User: What chemical problem does this site on an mRNA interferase from the Parcubacteria group pose for an 89-residue minibinder?
Target: MPHIESYPKKGDIAWCTLNPIKGHEQSGLRPCVVISGSIFNQKTGTAVVCPITSKDKKDFYFRIVVETLTVKGFIMADQIRTVDWKERVIRIDGSVSVSALQKVYGTLSVLFDTV
Starting binder: DDDDDERQRRMLKQAMILYLIAQFYDSPNLSEKQRKALAALAKASAGDDEKPFTEEDFEYFRALNEAGLLSEPFWKIIQDVAKELKKRR

In silico complex, binder last:
Amino acid sequence: MPHIESYPKKGDIAWCTLNPIKGHEQSGLRPCVVISGSIFNQKTGTAVVCPITSKDKKDFYFRIVVETLTVKGFIMADQIRTVDWKERVIRIDGSVSVSALQKVYGTLSVLFDTV
Amino acid sequence: DDDDDERQRRMLKQAMILYLIAQFYDSPNLSEKQRKALAALAKASAGDDEKPFTEEDFEYFRALNEAGLLSEPFWKIIQDVAKELKKRR
Repeated sequence: MPHIESYPKKGDIAWCTLNPIKGHEQSGLRPCVVISGSIFNQKTGTAVVCPITSKDKKDFYFRIVVETLTVKGFIMADQIRTVDWKERVIRIDGSVSVSALQKVYGTLSVLFDTV
Repeated sequence: DDDDDERQRRMLKQAMILYLIAQFYDSPNLSEKQRKALAALAKASAGDDEKPFTEEDFEYFRALNEAGLLSEPFWKIIQDVAKELKKRR
């Protein structure tokens, strides 16, 4: 399959082929929000992403809604991960709002500060 | 069970590293050494959710703390994780 030719940007919705994980819930082609910045993405060949799911996760306080023309769902900030974007990102499909990005960072900050 | 608890700690370590990278790597205030430390942490975390916390990881976090990039609560969490790993030895 074709892959993107240039680094993704913070906020991009990137369609990623994810490796299988125990339980098989996070594998296959799925949309992810890019939360790492352009300098990191370009210099390392990797991007930090959070997957987007269509399933409402009742056990998470901070549901972060995404609704674009082509992607509807919730950002799973607690499933933050890296991807090799040259190998795993098939395409970029718009971007999330600044508000959605701020909610992702806010969620992560709260989870770590309360430990 | 104990395997689930250990997996959760490894996932927490990874999430903390990735959050720091996402939040701070592009900061204009980072030195080249600090960027290399963040990149090394990112590379160590890529594609492997179960990598254990190591002494090398701790040294990278110490360097970031000296640069003023870690909040006091965050730094305390890192130190507590490092202490737990030493107890298990």

Advisor: The binder must cover a largely hydrophobic surface, running from the target's Phe40 across Val48 and Ile80 to Phe112, while accommodating the polar groups around it. Its first helix makes most of the starting contacts. All structures and outcomes here come from computation, not measurement.

User: How does serine in place of the binder's Ile21 compare with the starting design?

Advisor: It falls far short in predicted affinity. Ile21 rests against the target's Phe40, and the mutant has no reliable placement. A small hydroxyl side chain probably covers that ring poorly.

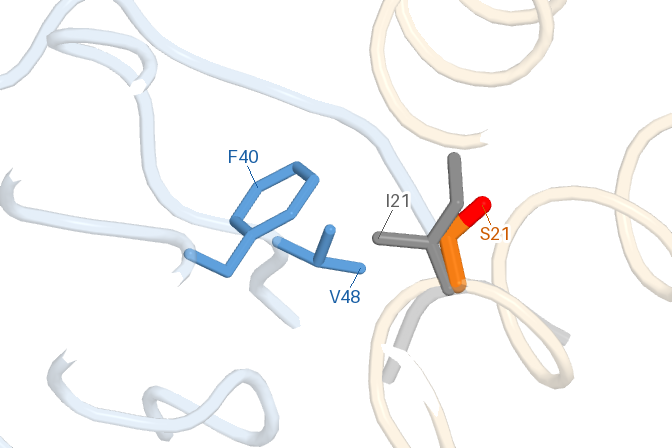
Serine in place of Ile21 near target Phe40 and Val48, with the old side chain gray, the new one orange and target residues blue. Only one of the repeated predictions is pictured each time, with dashes for its possible hydrogen bonds; only those that persist from model to model count as bonds in the text.

User: Is serine in place of Leu12, with tyrosine in place of Leu18, an upgrade?

Advisor: No, it is a large predicted downgrade. Leu12 meets the target's Phe112, while Leu18 lies against its Val48, Ile80, Arg81 and Thr82. The mutant's position is uncertain. Lost hydrophobic contact or crowding could be responsible, but the two substitutions cannot be separated.

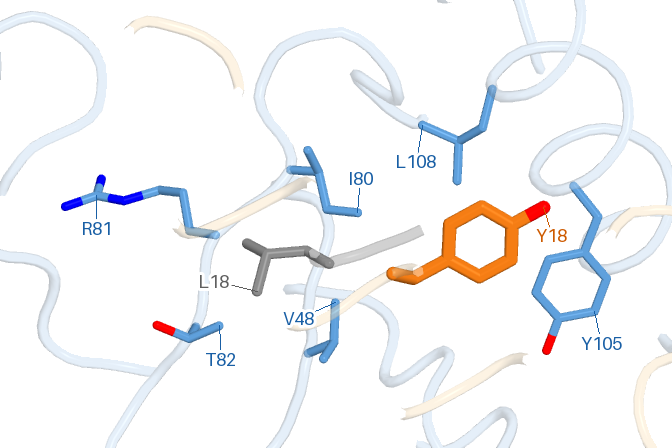
Tyrosine in place of Leu18 near target Val48, Ile80, Arg81 and Thr82.

User: Is valine in place of Asp26 harmful or helpful?

Advisor: Harmful, the prediction suggests. Asp26 hydrogen-bonds to the backbone of the target's Ser38, Ile39 and Phe40. Valine's side chain cannot do that, which may explain why no clear binding mode emerges.

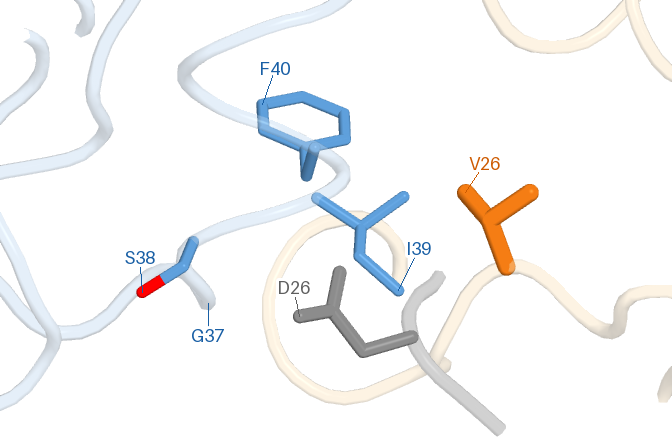
Valine in place of Asp26 near target Ser38, Ile39 and Phe40.

User: Should proline in place of Tyr19 make binding worse?

Advisor: Yes, far worse in the model. Tyr19 spans the target's Tyr105, Leu108, Ser109 and Phe112. Proline removes the ring and probably distorts the first helix, and the mutant finds no convincing fit.

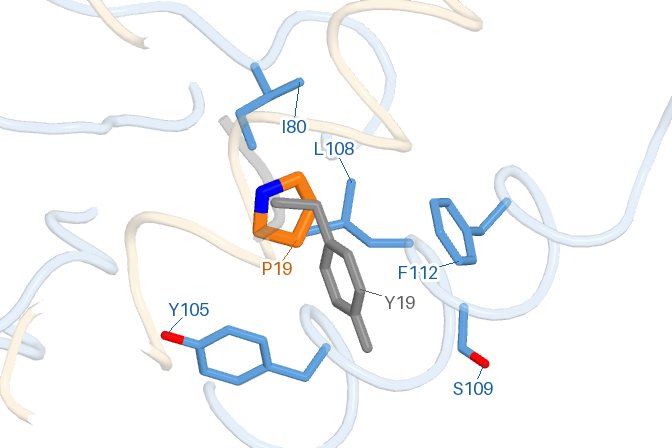
Proline in place of Tyr19 near target Tyr105, Leu108 and Phe112.

User: With methionine in place of Ala22, does binding go down?

Advisor: Yes, predicted binding drops sharply. Ala22 nestles against the target's Ile35 and Tyr105, with a backbone hydrogen bond to the latter. The mutant cannot be placed reliably, perhaps because methionine is too long for that space.

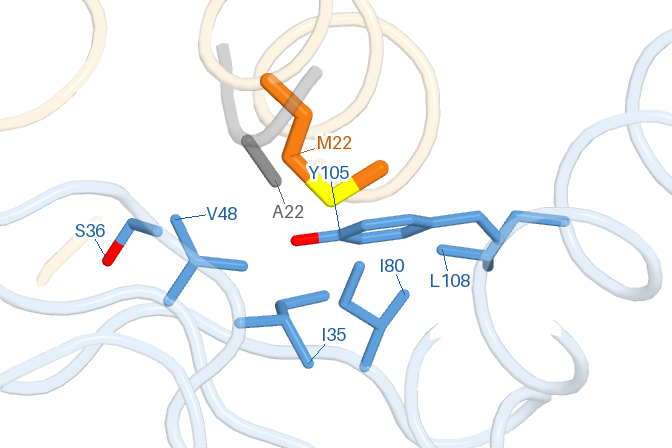
Methionine in place of Ala22 near target Ile35 and Tyr105.

User: How does glutamine in place of Phe74 compare?

Advisor: It closely matches the starting design in predicted affinity. This fourth-helix position trades contact with the target's Phe112 for a hydrogen bond to its Asp113. The exchange appears even, so Phe74 stays.

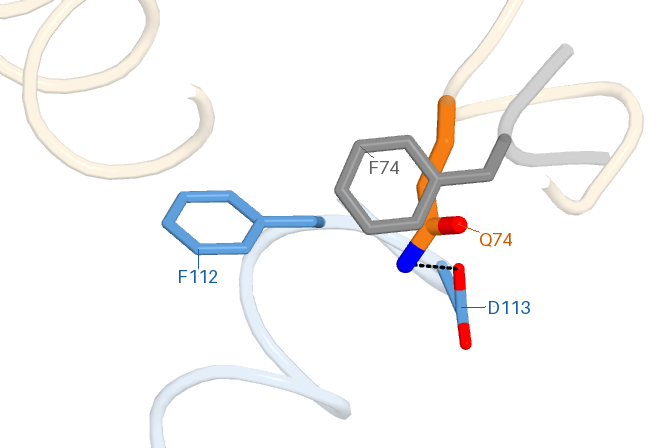
Glutamine in place of Phe74 near target Phe112 and Asp113.

User: Is glutamate in place of Leu18, with leucine in place of Glu50, an upgrade?

Advisor: No, it is a steep computed downgrade, with no dependable arrangement on the target. Glu50, in a loop, only grazes the target's Lys22. Putting a charge where Leu18 meets the target's Val48 and Ile80 seems the likelier problem, though neither substitution is isolated.

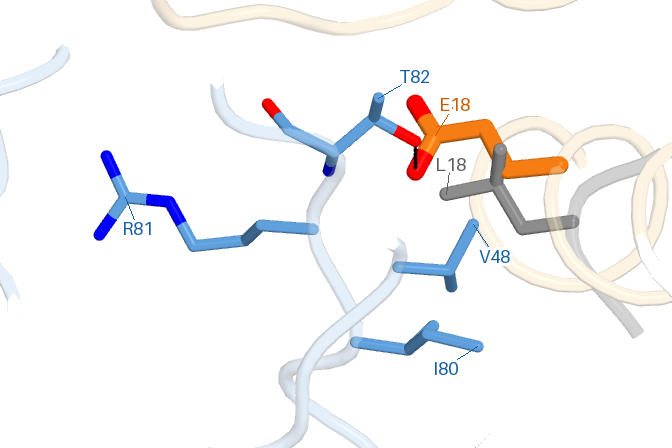
Glutamate in place of Leu18 near target Val48, Ile80 and Arg81.

User: Is leucine in place of Tyr25 harmful or helpful?

Advisor: Very harmful, according to the prediction. Tyr25 lies against the target's Ile39 and Phe40, whereas the mutant's placement is unresolved. Hydrophobicity alone seems insufficient, and the ring's reach or flat face may matter.

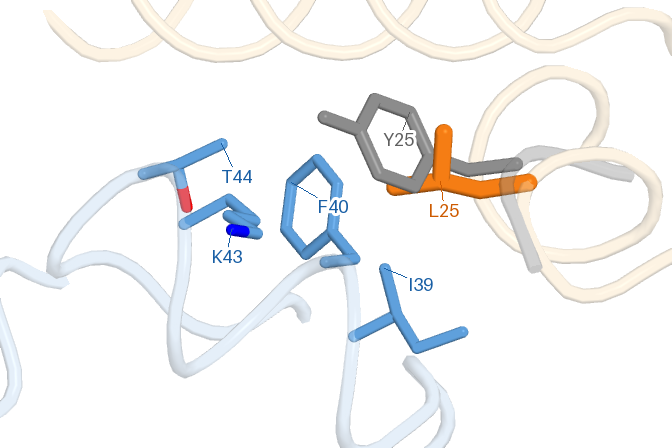
Leucine in place of Tyr25 near target Ile39 and Phe40.

User: Should leucine in place of Ile21, with threonine in place of Tyr25, bind worse?

Advisor: Yes, it is expected to bind much worse, and no trustworthy complex emerges. Both original residues touch the target's Phe40. Losing the tyrosine ring could suffice, as the previous mutant suggests, so the effect of Leu21 remains unknown.

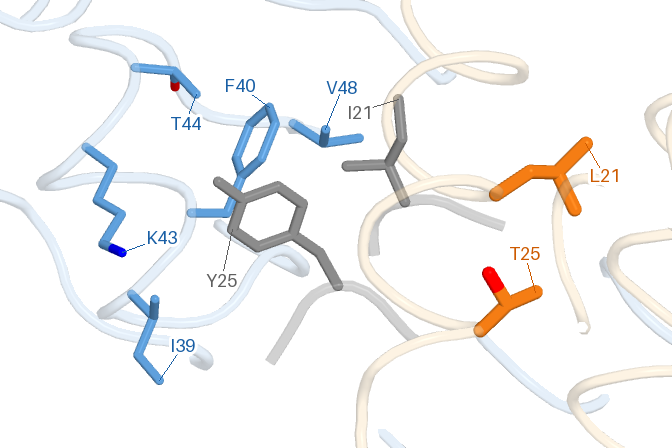
Threonine in place of Tyr25 and leucine in place of Ile21, overlaid on the earlier design's pose near target Ile39, Phe40 and Val48.

User: With alanine in place of Leu12 and tyrosine in place of Ala15, does binding go down?

Advisor: Yes, it goes down in the model, and the binder's position becomes uncertain. Both original residues contact the target's Phe112. Alanine may leave a gap or tyrosine may crowd the surface, and this pair cannot tell us which.

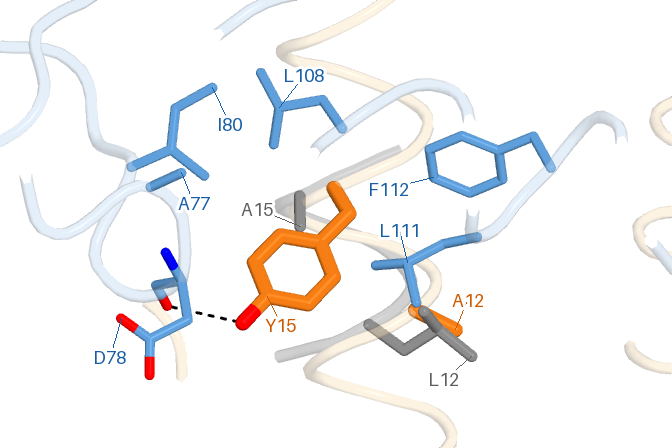
Tyrosine in place of Ala15 and alanine in place of Leu12 near target Ile80, Leu111 and Phe112.

User: How does threonine in place of Asp26 compare?

Advisor: It falls far short of the starting design in predicted affinity, without a settled fit. Threonine can hydrogen-bond but, like valine, is branched and uncharged. The target backbone from Ser38 to Phe40 seems to prefer aspartate's carboxylate.

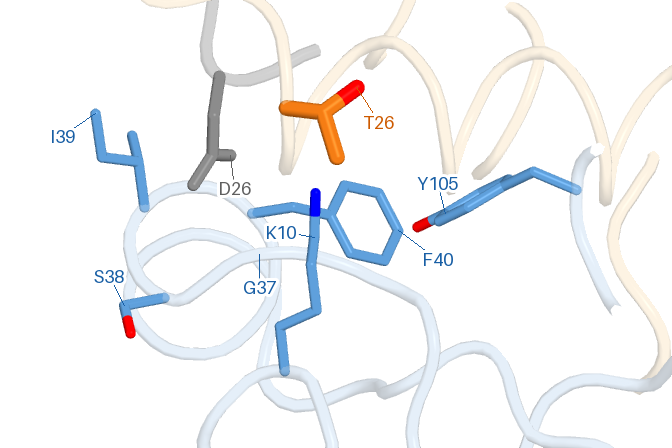
Threonine in place of Asp26, overlaid on the earlier design's pose near target Ser38, Ile39 and Phe40.

User: Is phenylalanine in place of Ala22 an upgrade?

Advisor: No, it is a major predicted downgrade. As with methionine, no credible placement appears, suggesting that a large side chain cannot fit where alanine meets the target's Ile35 and Tyr105.

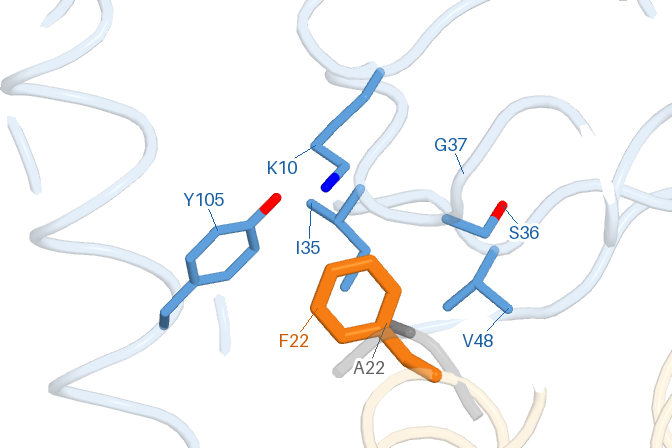
Phenylalanine in place of Ala22 near target Ile35 and Tyr105.

User: Is glycine in place of Leu18, with lysine in place of Pro73, harmful or helpful?

Advisor: Helpful, the prediction indicates, and both substitutions carry forward in the best design so far. Gly18 only brushes the target's Val48 and Ile80. Lys73, in the fourth helix, rests against the target's Asp113, which proline hardly reached. The binder's Ile21 gains target Val48 and its Asp48 forms a salt bridge with target Arg88, while its Tyr19 loses target Tyr105. Less bulk may let the first helix reseat, and lysine suits an acidic neighbor, but neither substitution earns the credit alone.

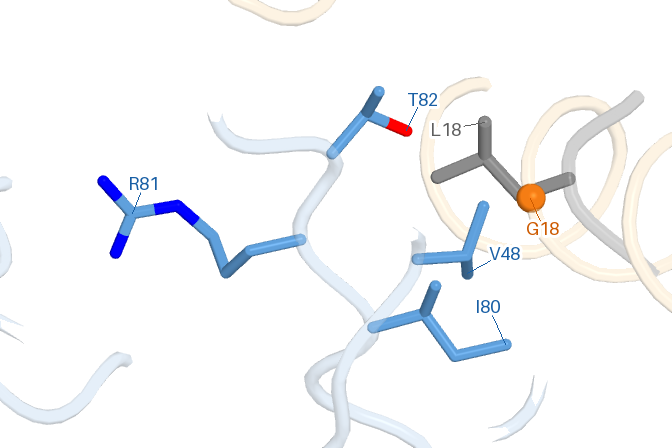
Glycine in place of Leu18 near target Val48, Ile80, Arg81 and Thr82.

User: Should leucine in place of Met16 bind worse than the best design so far?

Advisor: Yes, it is predicted to bind worse. Both side chains contact the target's Phe112, so the contacts do not explain the loss.

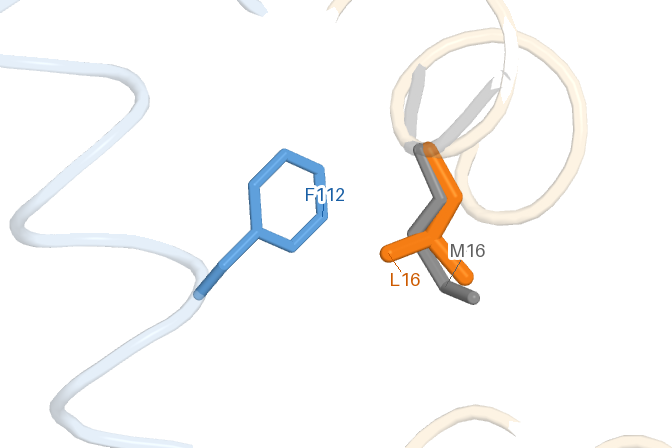
Leucine in place of Met16 near target Phe112.

User: With alanine in place of Arg7, does binding go down?

Advisor: No, predicted binding stays level. Arg7 lies against the target's Lys22, while alanine just skims its His24. The binder's Tyr19 and Ser71 gain hydrogen bonds to target Thr114 and Asp113 respectively, and its Ile77 loses target Val115. The arginine seems dispensable, but the substitution is not kept.

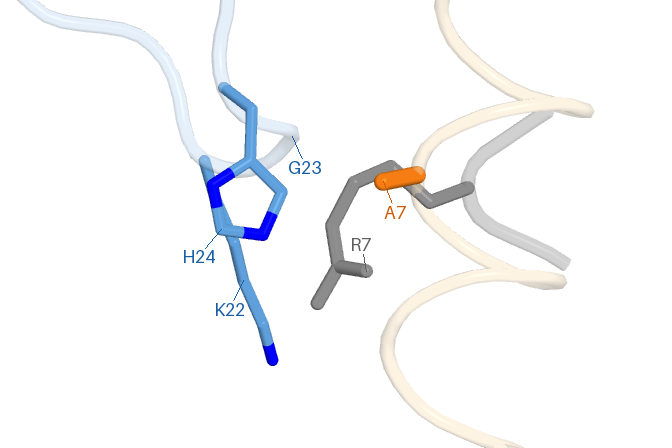
Alanine in place of Arg7 near target Lys22 and His24.

User: How does proline in place of Asp48 compare?

Advisor: It falls short of the best design so far in computed affinity. This loop aspartate hydrogen-bonds to the target's Asn19 and pairs with its Arg88, whereas proline holds no lasting contact. Binder Tyr19 and Ile77 change contacts as in the previous mutant, so the lost polar links or a stiffer loop are likelier causes.

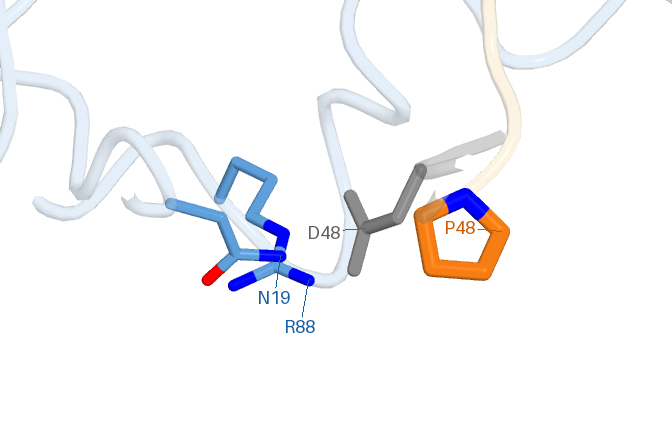
Proline in place of Asp48 near target Asn19 and Arg88.

User: Is valine in place of Ala22 an upgrade?

Advisor: No, it is a sideways move in the prediction, and Ala22 stays. Valine keeps the target's Ile35 and Tyr105 and adds its Val48, but the backbone hydrogen bond and binder Asp48's salt bridge disappear. Modest growth seems tolerable here, although methionine and phenylalanine were assessed with Leu18 still present.

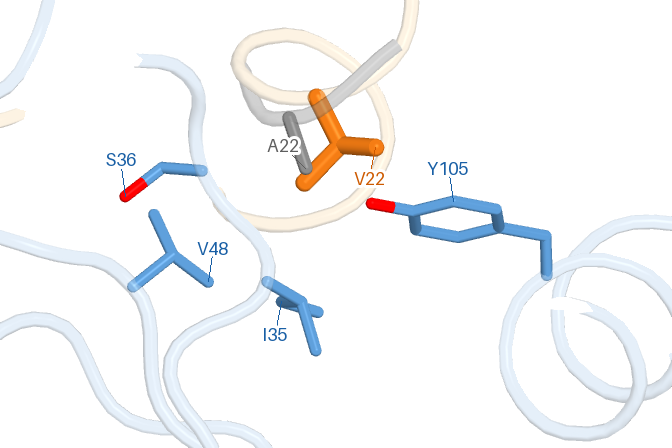
Valine in place of Ala22 near target Ile35, Val48 and Tyr105.

User: Is glycine in place of Ala15 harmful or helpful?

Advisor: Very helpful in the model, and it is kept. Alanine contacts the target's Phe112, whereas glycine lightly touches its Ile80, and the binder shifts. Binder Leu12 gains target Asp78 and Val115, and binder Lys13 also reaches Val115. Binder Tyr19 leaves target Phe112, and binder Ile21 leaves target Phe40 and Val48. Removing the methyl group plausibly lets the helix settle differently, outweighing glycine's usual cost to helix stability.

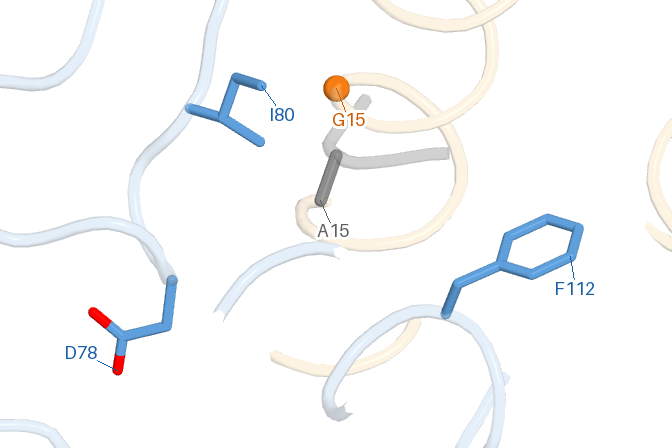
Glycine in place of Ala15 near target Asp78, Ile80 and Phe112.

User: Which design is best overall, and what does this target want?

Advisor: The design with Gly15, Gly18 and Lys73 leads, with far better predicted binding than the start and a confidently modelled interface.
Final binder: DDDDDERQRRMLKQGMIGYLIAQFYDSPNLSEKQRKALAALAKASAGDDEKPFTEEDFEYFRALNEAGLLSEKFWKIIQDVAKELKKRR

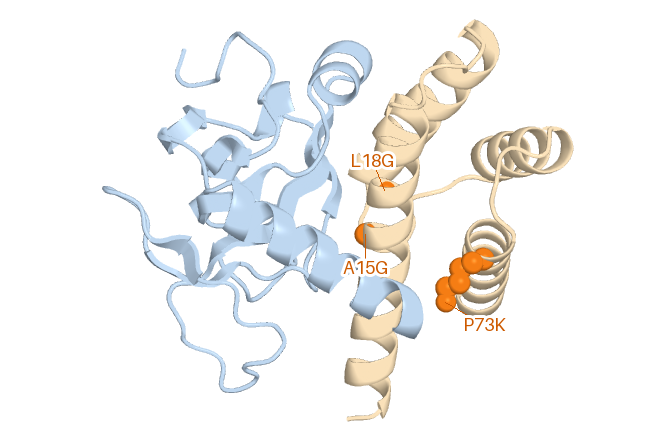
The whole final complex, with the target pale blue, the binder pale orange and side chains that differ from the start as orange spheres.

The predictions favor a first helix with glycine at 15, alongside Gly18 and Lys73, which were only assessed as a pair. Hydrophobic side chains carry much of the final interface. The binder's Leu12, Met16, Leu20 and Ile77 cover the target's Leu108, Leu111, Phe112 and Val115, and binder Tyr19 reaches target Ile35, Ile80, Tyr105 and Leu108. At target Phe40, the predictions favor a small residue at binder position 22 and tyrosine at 25. The binder's Arg9, Lys43 and Lys73 add hydrogen bonds to the target's backbone.

Within the binder, the predictions argue against proline at 19, leucine at 16 or 25, large side chains at 22 and, less certainly, bulk at 15 or bulk or charge at 18. They also favor retaining Ile21, Asp26 and Asp48, although that evidence predates the shift and none is among the final design's main contacts.